Interviewer: What chemical problem does this site on the proteolytic domain of Bacillus subtilis Lon protease 1 pose?

Designer: A largely hydrophobic strand lies among glutamate-rich helices, so a binder must cover greasy side chains while accommodating nearby charges. Every structure and outcome here is computed, and none is measured.

Interviewer: The target sequence is: EDQVGVVTGLAYTTVGGDTLSIEVSLSPGKGKLILTGKLGDVMRESAQAAFSYVRSKTEELGIEPDFHEKYDIHIHVPEGAVPKDGPSAGITMATALVSALTGRAVSREVGMTGEITLRGRVLPIGGLKEKALGAHRAGLTTIIAPKDNEKDIEDIPESVREGLTFILASHLDEVLEHALVG

The starting nanobody, numbered sequentially rather than by an antibody scheme, is: EVQLLESGGGEVQPGGSLRLSCAASGFTFSRAIMSWYRQAPGKQREWVSTIFNTGKTYYAESVKGRFTISRDNAKNTLYLQMSSLRAEDTAVYYCAKVGVVILSSLRPLYAYWGQGTLVTVKP

How would you classify Ala111→Gly, in the nanobody's CDR3 loop?

Designer: Neutral, as predicted. Neither version settles into a reliable pose, so no contacts explain it. The start remains our reference, the best design so far.

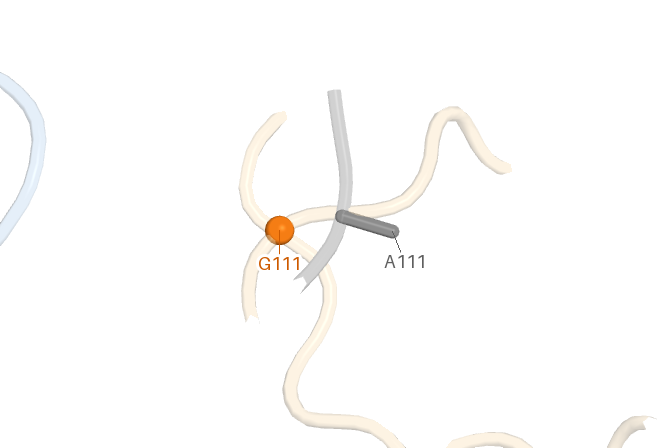
Ala111→Gly, with the old side chain gray and the new orange; target residues, blue in these close-ups, are too distant to appear. Each close-up shows one of several predicted models, with close polar atoms joined by dashes; the text counts only contacts that most of the models share.

Interviewer: Would Arg31→Asn/Ser104→Asp tighten or loosen the grip?

Designer: Loosen it, by prediction. These mutations make CDR1 and CDR3 more negative, which might suit an acidic surface poorly, but there is no dependable pose to confirm that.

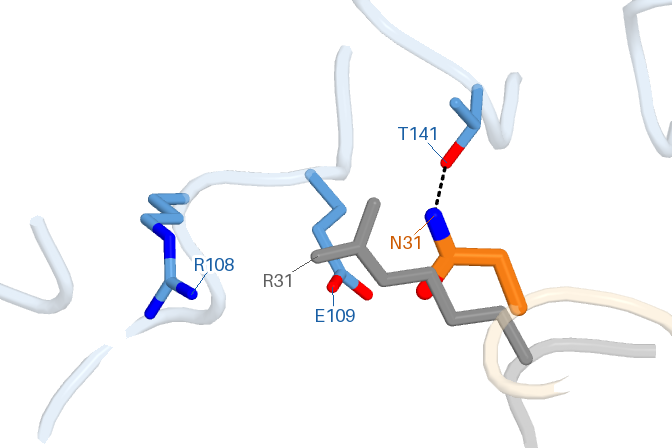
Arg31→Asn with target Arg108, Glu109 and Thr141.

Interviewer: Does Val100→Tyr leave binding unchanged?

Designer: Yes, predicted binding is about the same. A large aromatic ring at this CDR3 position still leaves the nanobody's placement unresolved.

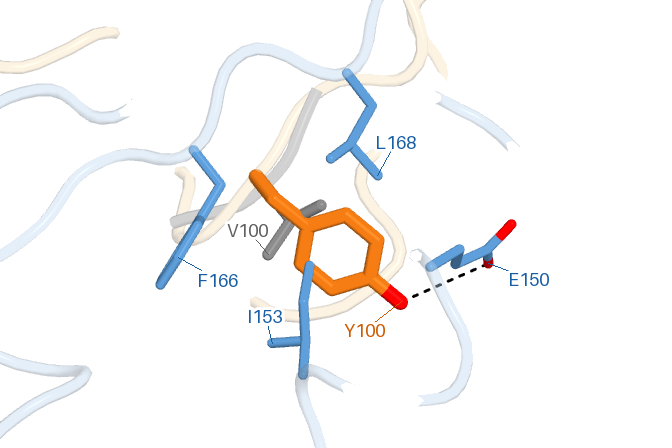
Val100→Tyr with target Glu150, Ile153, Phe166 and Leu168.

Interviewer: What would you expect from Tyr112→Lys?

Designer: Probably much stronger binding, the prediction says. A defined pose appears, with this CDR3 lysine forming a salt bridge to target Glu162. The charge pair plausibly anchors the loop. This variant becomes the reference.

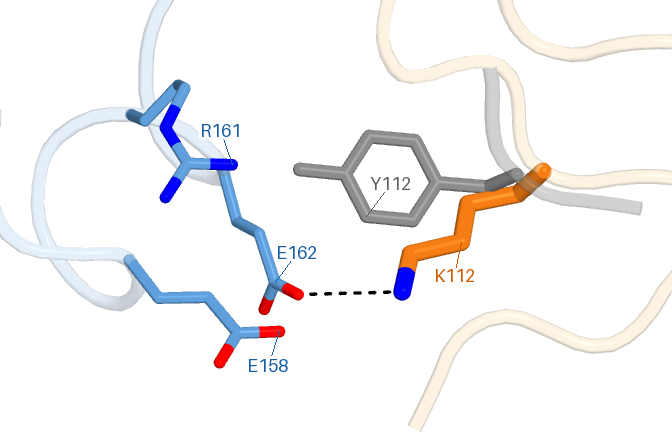
Tyr112→Lys with target Glu158, Arg161 and Glu162.

Interviewer: Does Arg31→Asn/Lys112→Tyr give the target a stronger partner?

Designer: No, a far weaker one, as modelled. In the reference, binder Arg31 rests against target Thr141 and pairs with target Glu109. This variant removes that salt bridge and the one to Glu162, and the pose becomes uncertain. Reverting the lysine is the likelier cause, given its effect alone.

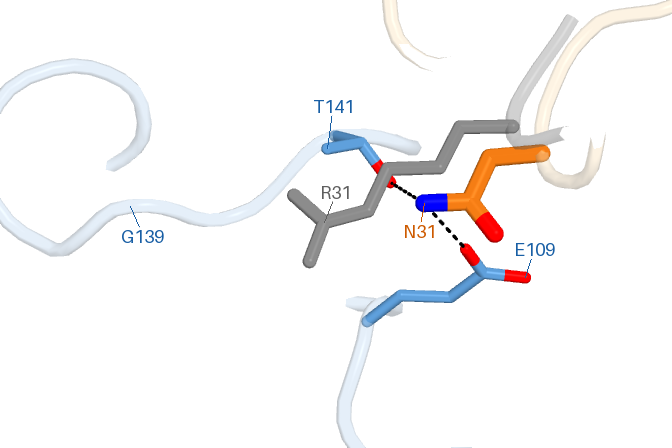
Arg31→Asn with target Glu109, Gly139 and Thr141.

Interviewer: How does Arg31→Thr/Gly99→Tyr classify?

Designer: Neutral in predicted affinity. Thr31 only grazes target Glu109, giving up the salt bridge. In CDR3, Tyr99 keeps glycine's backbone hydrogen bond to target Phe166 and adds packing against Glu162. Elsewhere, binder Tyr58 loses target His178 while binder Val101 gains target Ile167, so gains and losses may cancel.

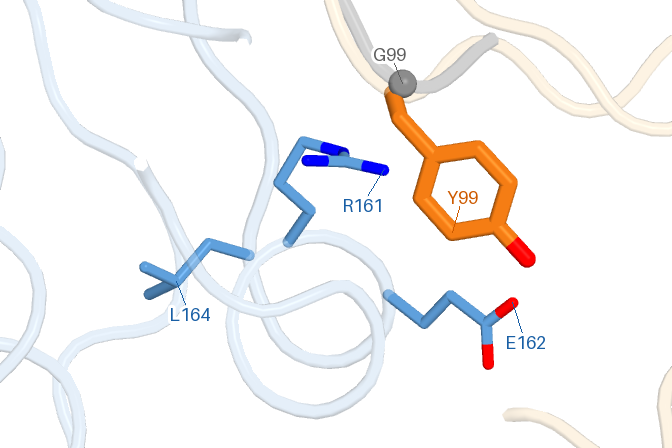
Gly99→Tyr with target Arg161, Glu162 and Leu164.

Interviewer: Would Gly99→Asn tighten or loosen the hold?

Designer: Likely neither, as computed. Asparagine preserves the backbone bond to target Phe166 and adds a hydrogen bond to the backbone of Leu164, but contacts with target Thr141 and His178 lapse elsewhere. The reference keeps glycine.

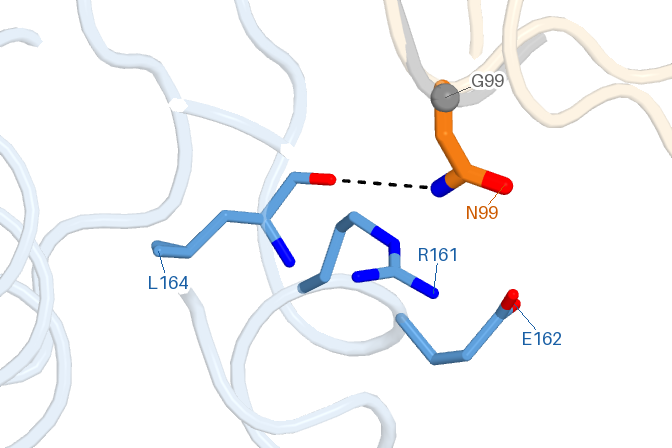
Gly99→Asn with target Arg161, Glu162 and Leu164.

Interviewer: Is binding unchanged by Ser104→Asp/Ala111→Leu?

Designer: No, predicted binding falls sharply, and no reliable pose remains. Binder Ser104 only brushes target Lys147 and Glu174, and Ala111 has no steady partner. Aspartate might repel Glu174, or leucine might crowd CDR3; the two effects cannot be separated.

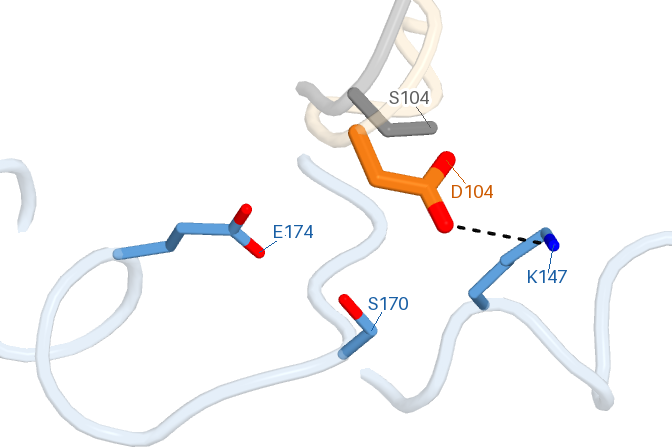
Ser104→Asp with target Lys147, Ser170 and Glu174.

Interviewer: What should Asn53→Thr/Val101→Met do to binding?

Designer: Strengthen it, by prediction. In CDR2, Asn53 faintly touches target Glu109 and Thr142, while threonine makes no lasting contact. In CDR3, Met101 keeps valine's backbone bonds to target Phe166 and Leu168. Binder Tyr58 also loses target His178, so the contacts do not explain the gain. Both mutations join the reference.

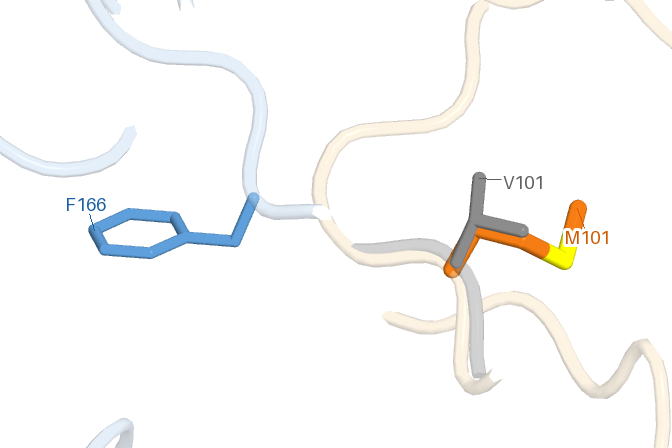
Val101→Met with target Phe166.

Interviewer: Does Gly99→Met/Ile102→Tyr make a stronger partner?

Designer: No, a weaker one is predicted. Met99 adds packing against target Glu162. Tyr102, like isoleucine, lies against target Lys147, Glu150 and Leu168, and adds a hydrogen bond to Glu150. However, binder Leu103 loses its packing with target Leu168 and Ala169, suggesting that the added bulk unseats this neighbour.

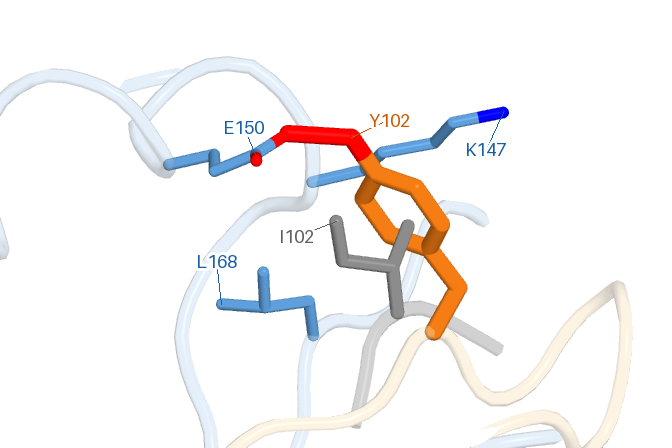
Ile102→Tyr with target Lys147, Glu150 and Leu168.

Interviewer: How would you classify Met101→Trp/Ile102→Val?

Designer: Strongly affinity-reducing, as modelled. Trp101 keeps the backbone bonds and reaches target Ile167, but the shorter Val102 loses target Lys147 and Glu150, retaining Leu168. Binder Leu103 also loses its backbone bond to Leu168. The strand pairing seems to fray, through either mutation or both.

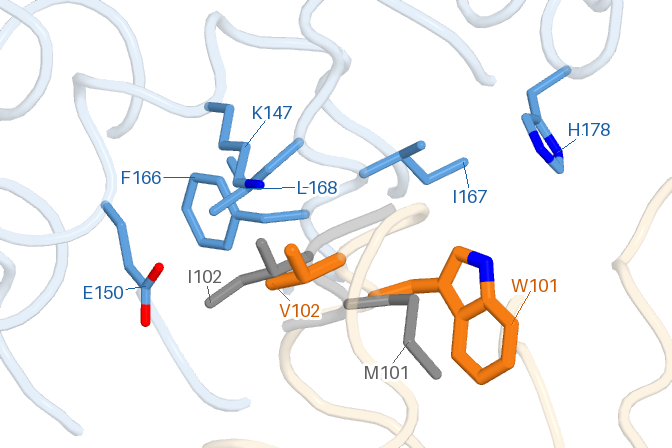
Met101→Trp/Ile102→Val with target Lys147, Glu150, Phe166, Ile167, Leu168 and His178.

Interviewer: Would Phe52→Tyr/Leu103→Met tighten or loosen the grip?

Designer: Loosen it greatly, by prediction. Phe52 in CDR2 and Leu103 in CDR3 both press against target Ile167 and His178, with Leu103 also covering Leu168, Ala169 and Glu174. The variant has no trustworthy pose, so this shared patch may be too snug for an added hydroxyl or a longer chain.

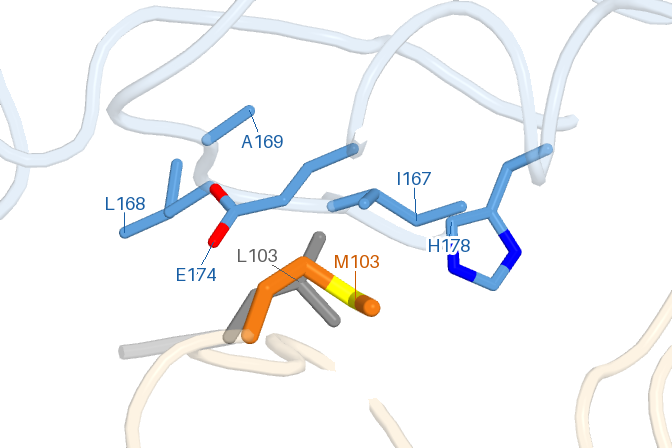
Leu103→Met with target Ile167, Leu168, Ala169, Glu174 and His178.

Interviewer: On the present reference, does Gly99→Asn leave binding unchanged?

Designer: Yes, essentially unchanged in the prediction. Asparagine keeps the Phe166 bond and adds hydrogen bonds to the target backbone at Arg161 and Leu164, perhaps offset by binder Arg31 losing its salt bridge. Glycine stays.

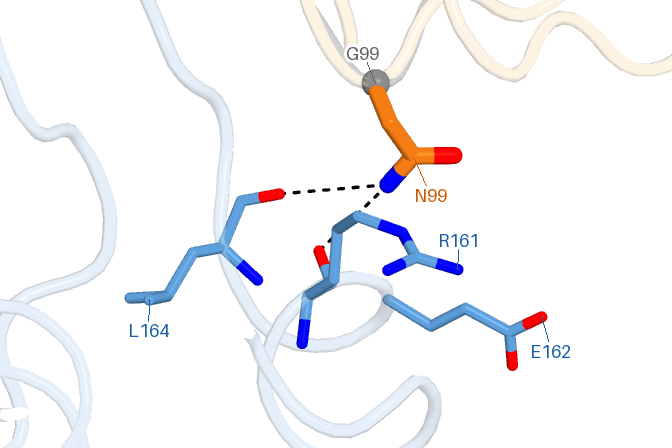
Gly99→Asn with target Arg161, Glu162 and Leu164.

Interviewer: What do you expect of Arg31→Asn/Thr54→Asn?

Designer: Much stronger predicted binding. Arg31 pairs with target Glu109 but sits near the like charge of target Arg108. Asn31 instead rests against target Thr141 and makes a backbone hydrogen bond with Thr165. In CDR2, position 54 trades packing against target His178 for a hydrogen bond to the Glu177 backbone. Relieved repulsion and new bonds may both help, although binder Leu103 loses some packing. This becomes the reference.

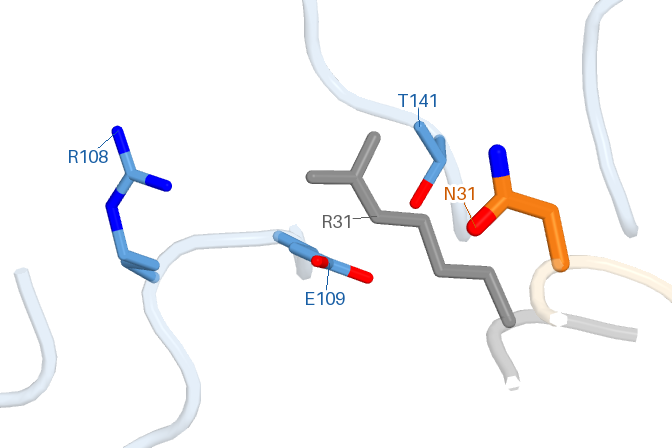
Arg31→Asn with target Arg108, Glu109 and Thr141.

Interviewer: Does Tyr110→Arg give the target a stronger partner?

Designer: No, a much weaker one, as computed. This CDR3 tyrosine lies against target Ile153 and Arg161. Arginine gains a salt bridge to target Glu154, but sacrifices that packing and puts positive charge beside Arg161. Binder Asn31 and Asn54 lose their hydrogen bonds too. The new bridge apparently cannot repay those costs.

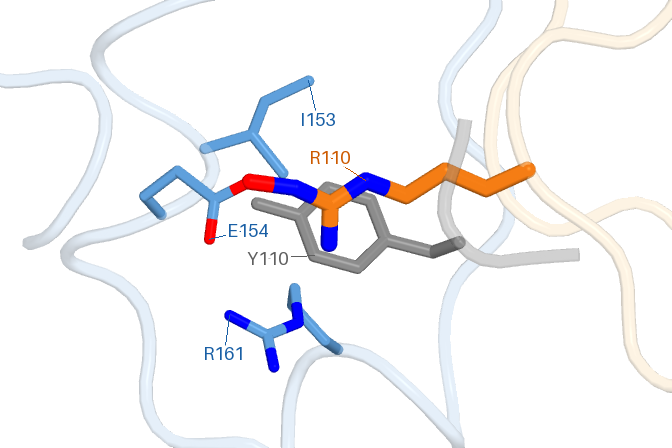
Tyr110→Arg with target Ile153, Glu154 and Arg161.

Interviewer: How does Ser104→Asp/Lys112→Tyr classify?

Designer: Heavily affinity-reducing, by prediction. The salt bridge to target Glu162 goes, an acid replaces the serine skimming target Lys147, Ser170 and Glu174, and the pose becomes undefined. Losing lysine could suffice, so aspartate's share is unknown.

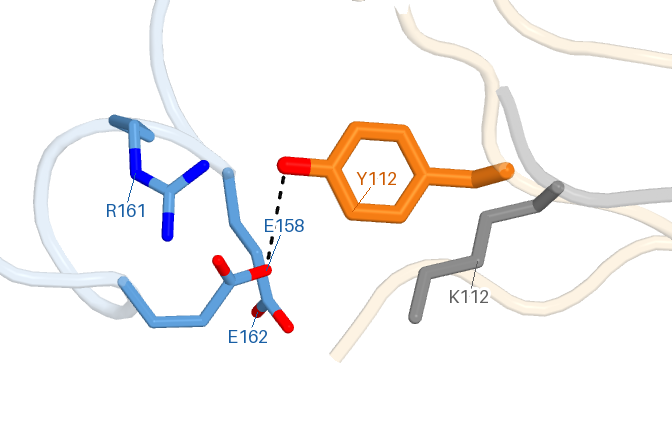
Lys112→Tyr with target Glu158, Arg161 and Glu162.

Interviewer: Would Asn54→Ser tighten or loosen the hold?

Designer: Loosen it markedly, as modelled. Serine loses the hydrogen bond to the backbone of target Glu177 and finds no steady substitute, probably because it is too short. Contacts gained elsewhere, including binder Thr53 with target Glu109, do not compensate. Asn54 stays.

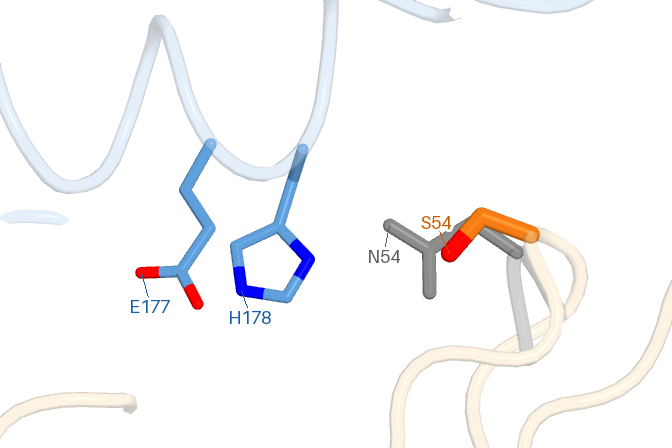
Asn54→Ser with target Glu177 and His178.

Interviewer: Which design is best overall?

Designer: The one carrying Arg31→Asn/Asn53→Thr/Thr54→Asn/Val101→Met/Tyr112→Lys. It has a confidently modelled interface and is predicted to bind far better than the start.

Its sequence is: EVQLLESGGGEVQPGGSLRLSCAASGFTFSNAIMSWYRQAPGKQREWVSTIFTNGKTYYAESVKGRFTISRDNAKNTLYLQMSSLRAEDTAVYYCAKVGVMILSSLRPLYAKWGQGTLVTVKP

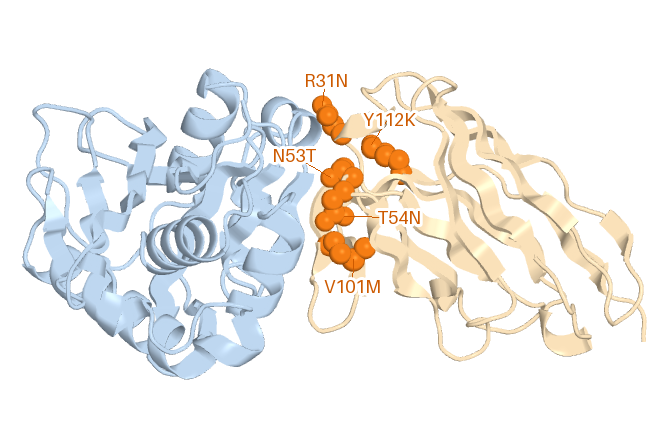
The final complex, with the target pale blue, the binder pale orange and side chains differing from the start as orange spheres.

Interviewer: What does this target want from a binder?

Designer: The predictions favor a CDR3 whose backbone at positions 99, 101 and 103 pairs with target Phe166 and Leu168. Around that pairing they favor hydrophobic packing from binder Phe52, Ile102 and Leu103, and an aromatic ring at 110 against target Ile153 and Arg161. The best-supported polar anchors are binder Lys112, facing target Glu162, and binder Asn54, reaching the target backbone at Glu177. Neutral Asn31 fits near target Arg108, though its benefit, like those of Thr53 and Met101, is never isolated.

They give no reward for extra contacts at binder position 99, and argue against shortening Asn54, reverting Lys112 or putting arginine at 110. Resizing 52, 102 or 103 and placing aspartate at 104 also look risky, though that evidence comes only from paired mutations.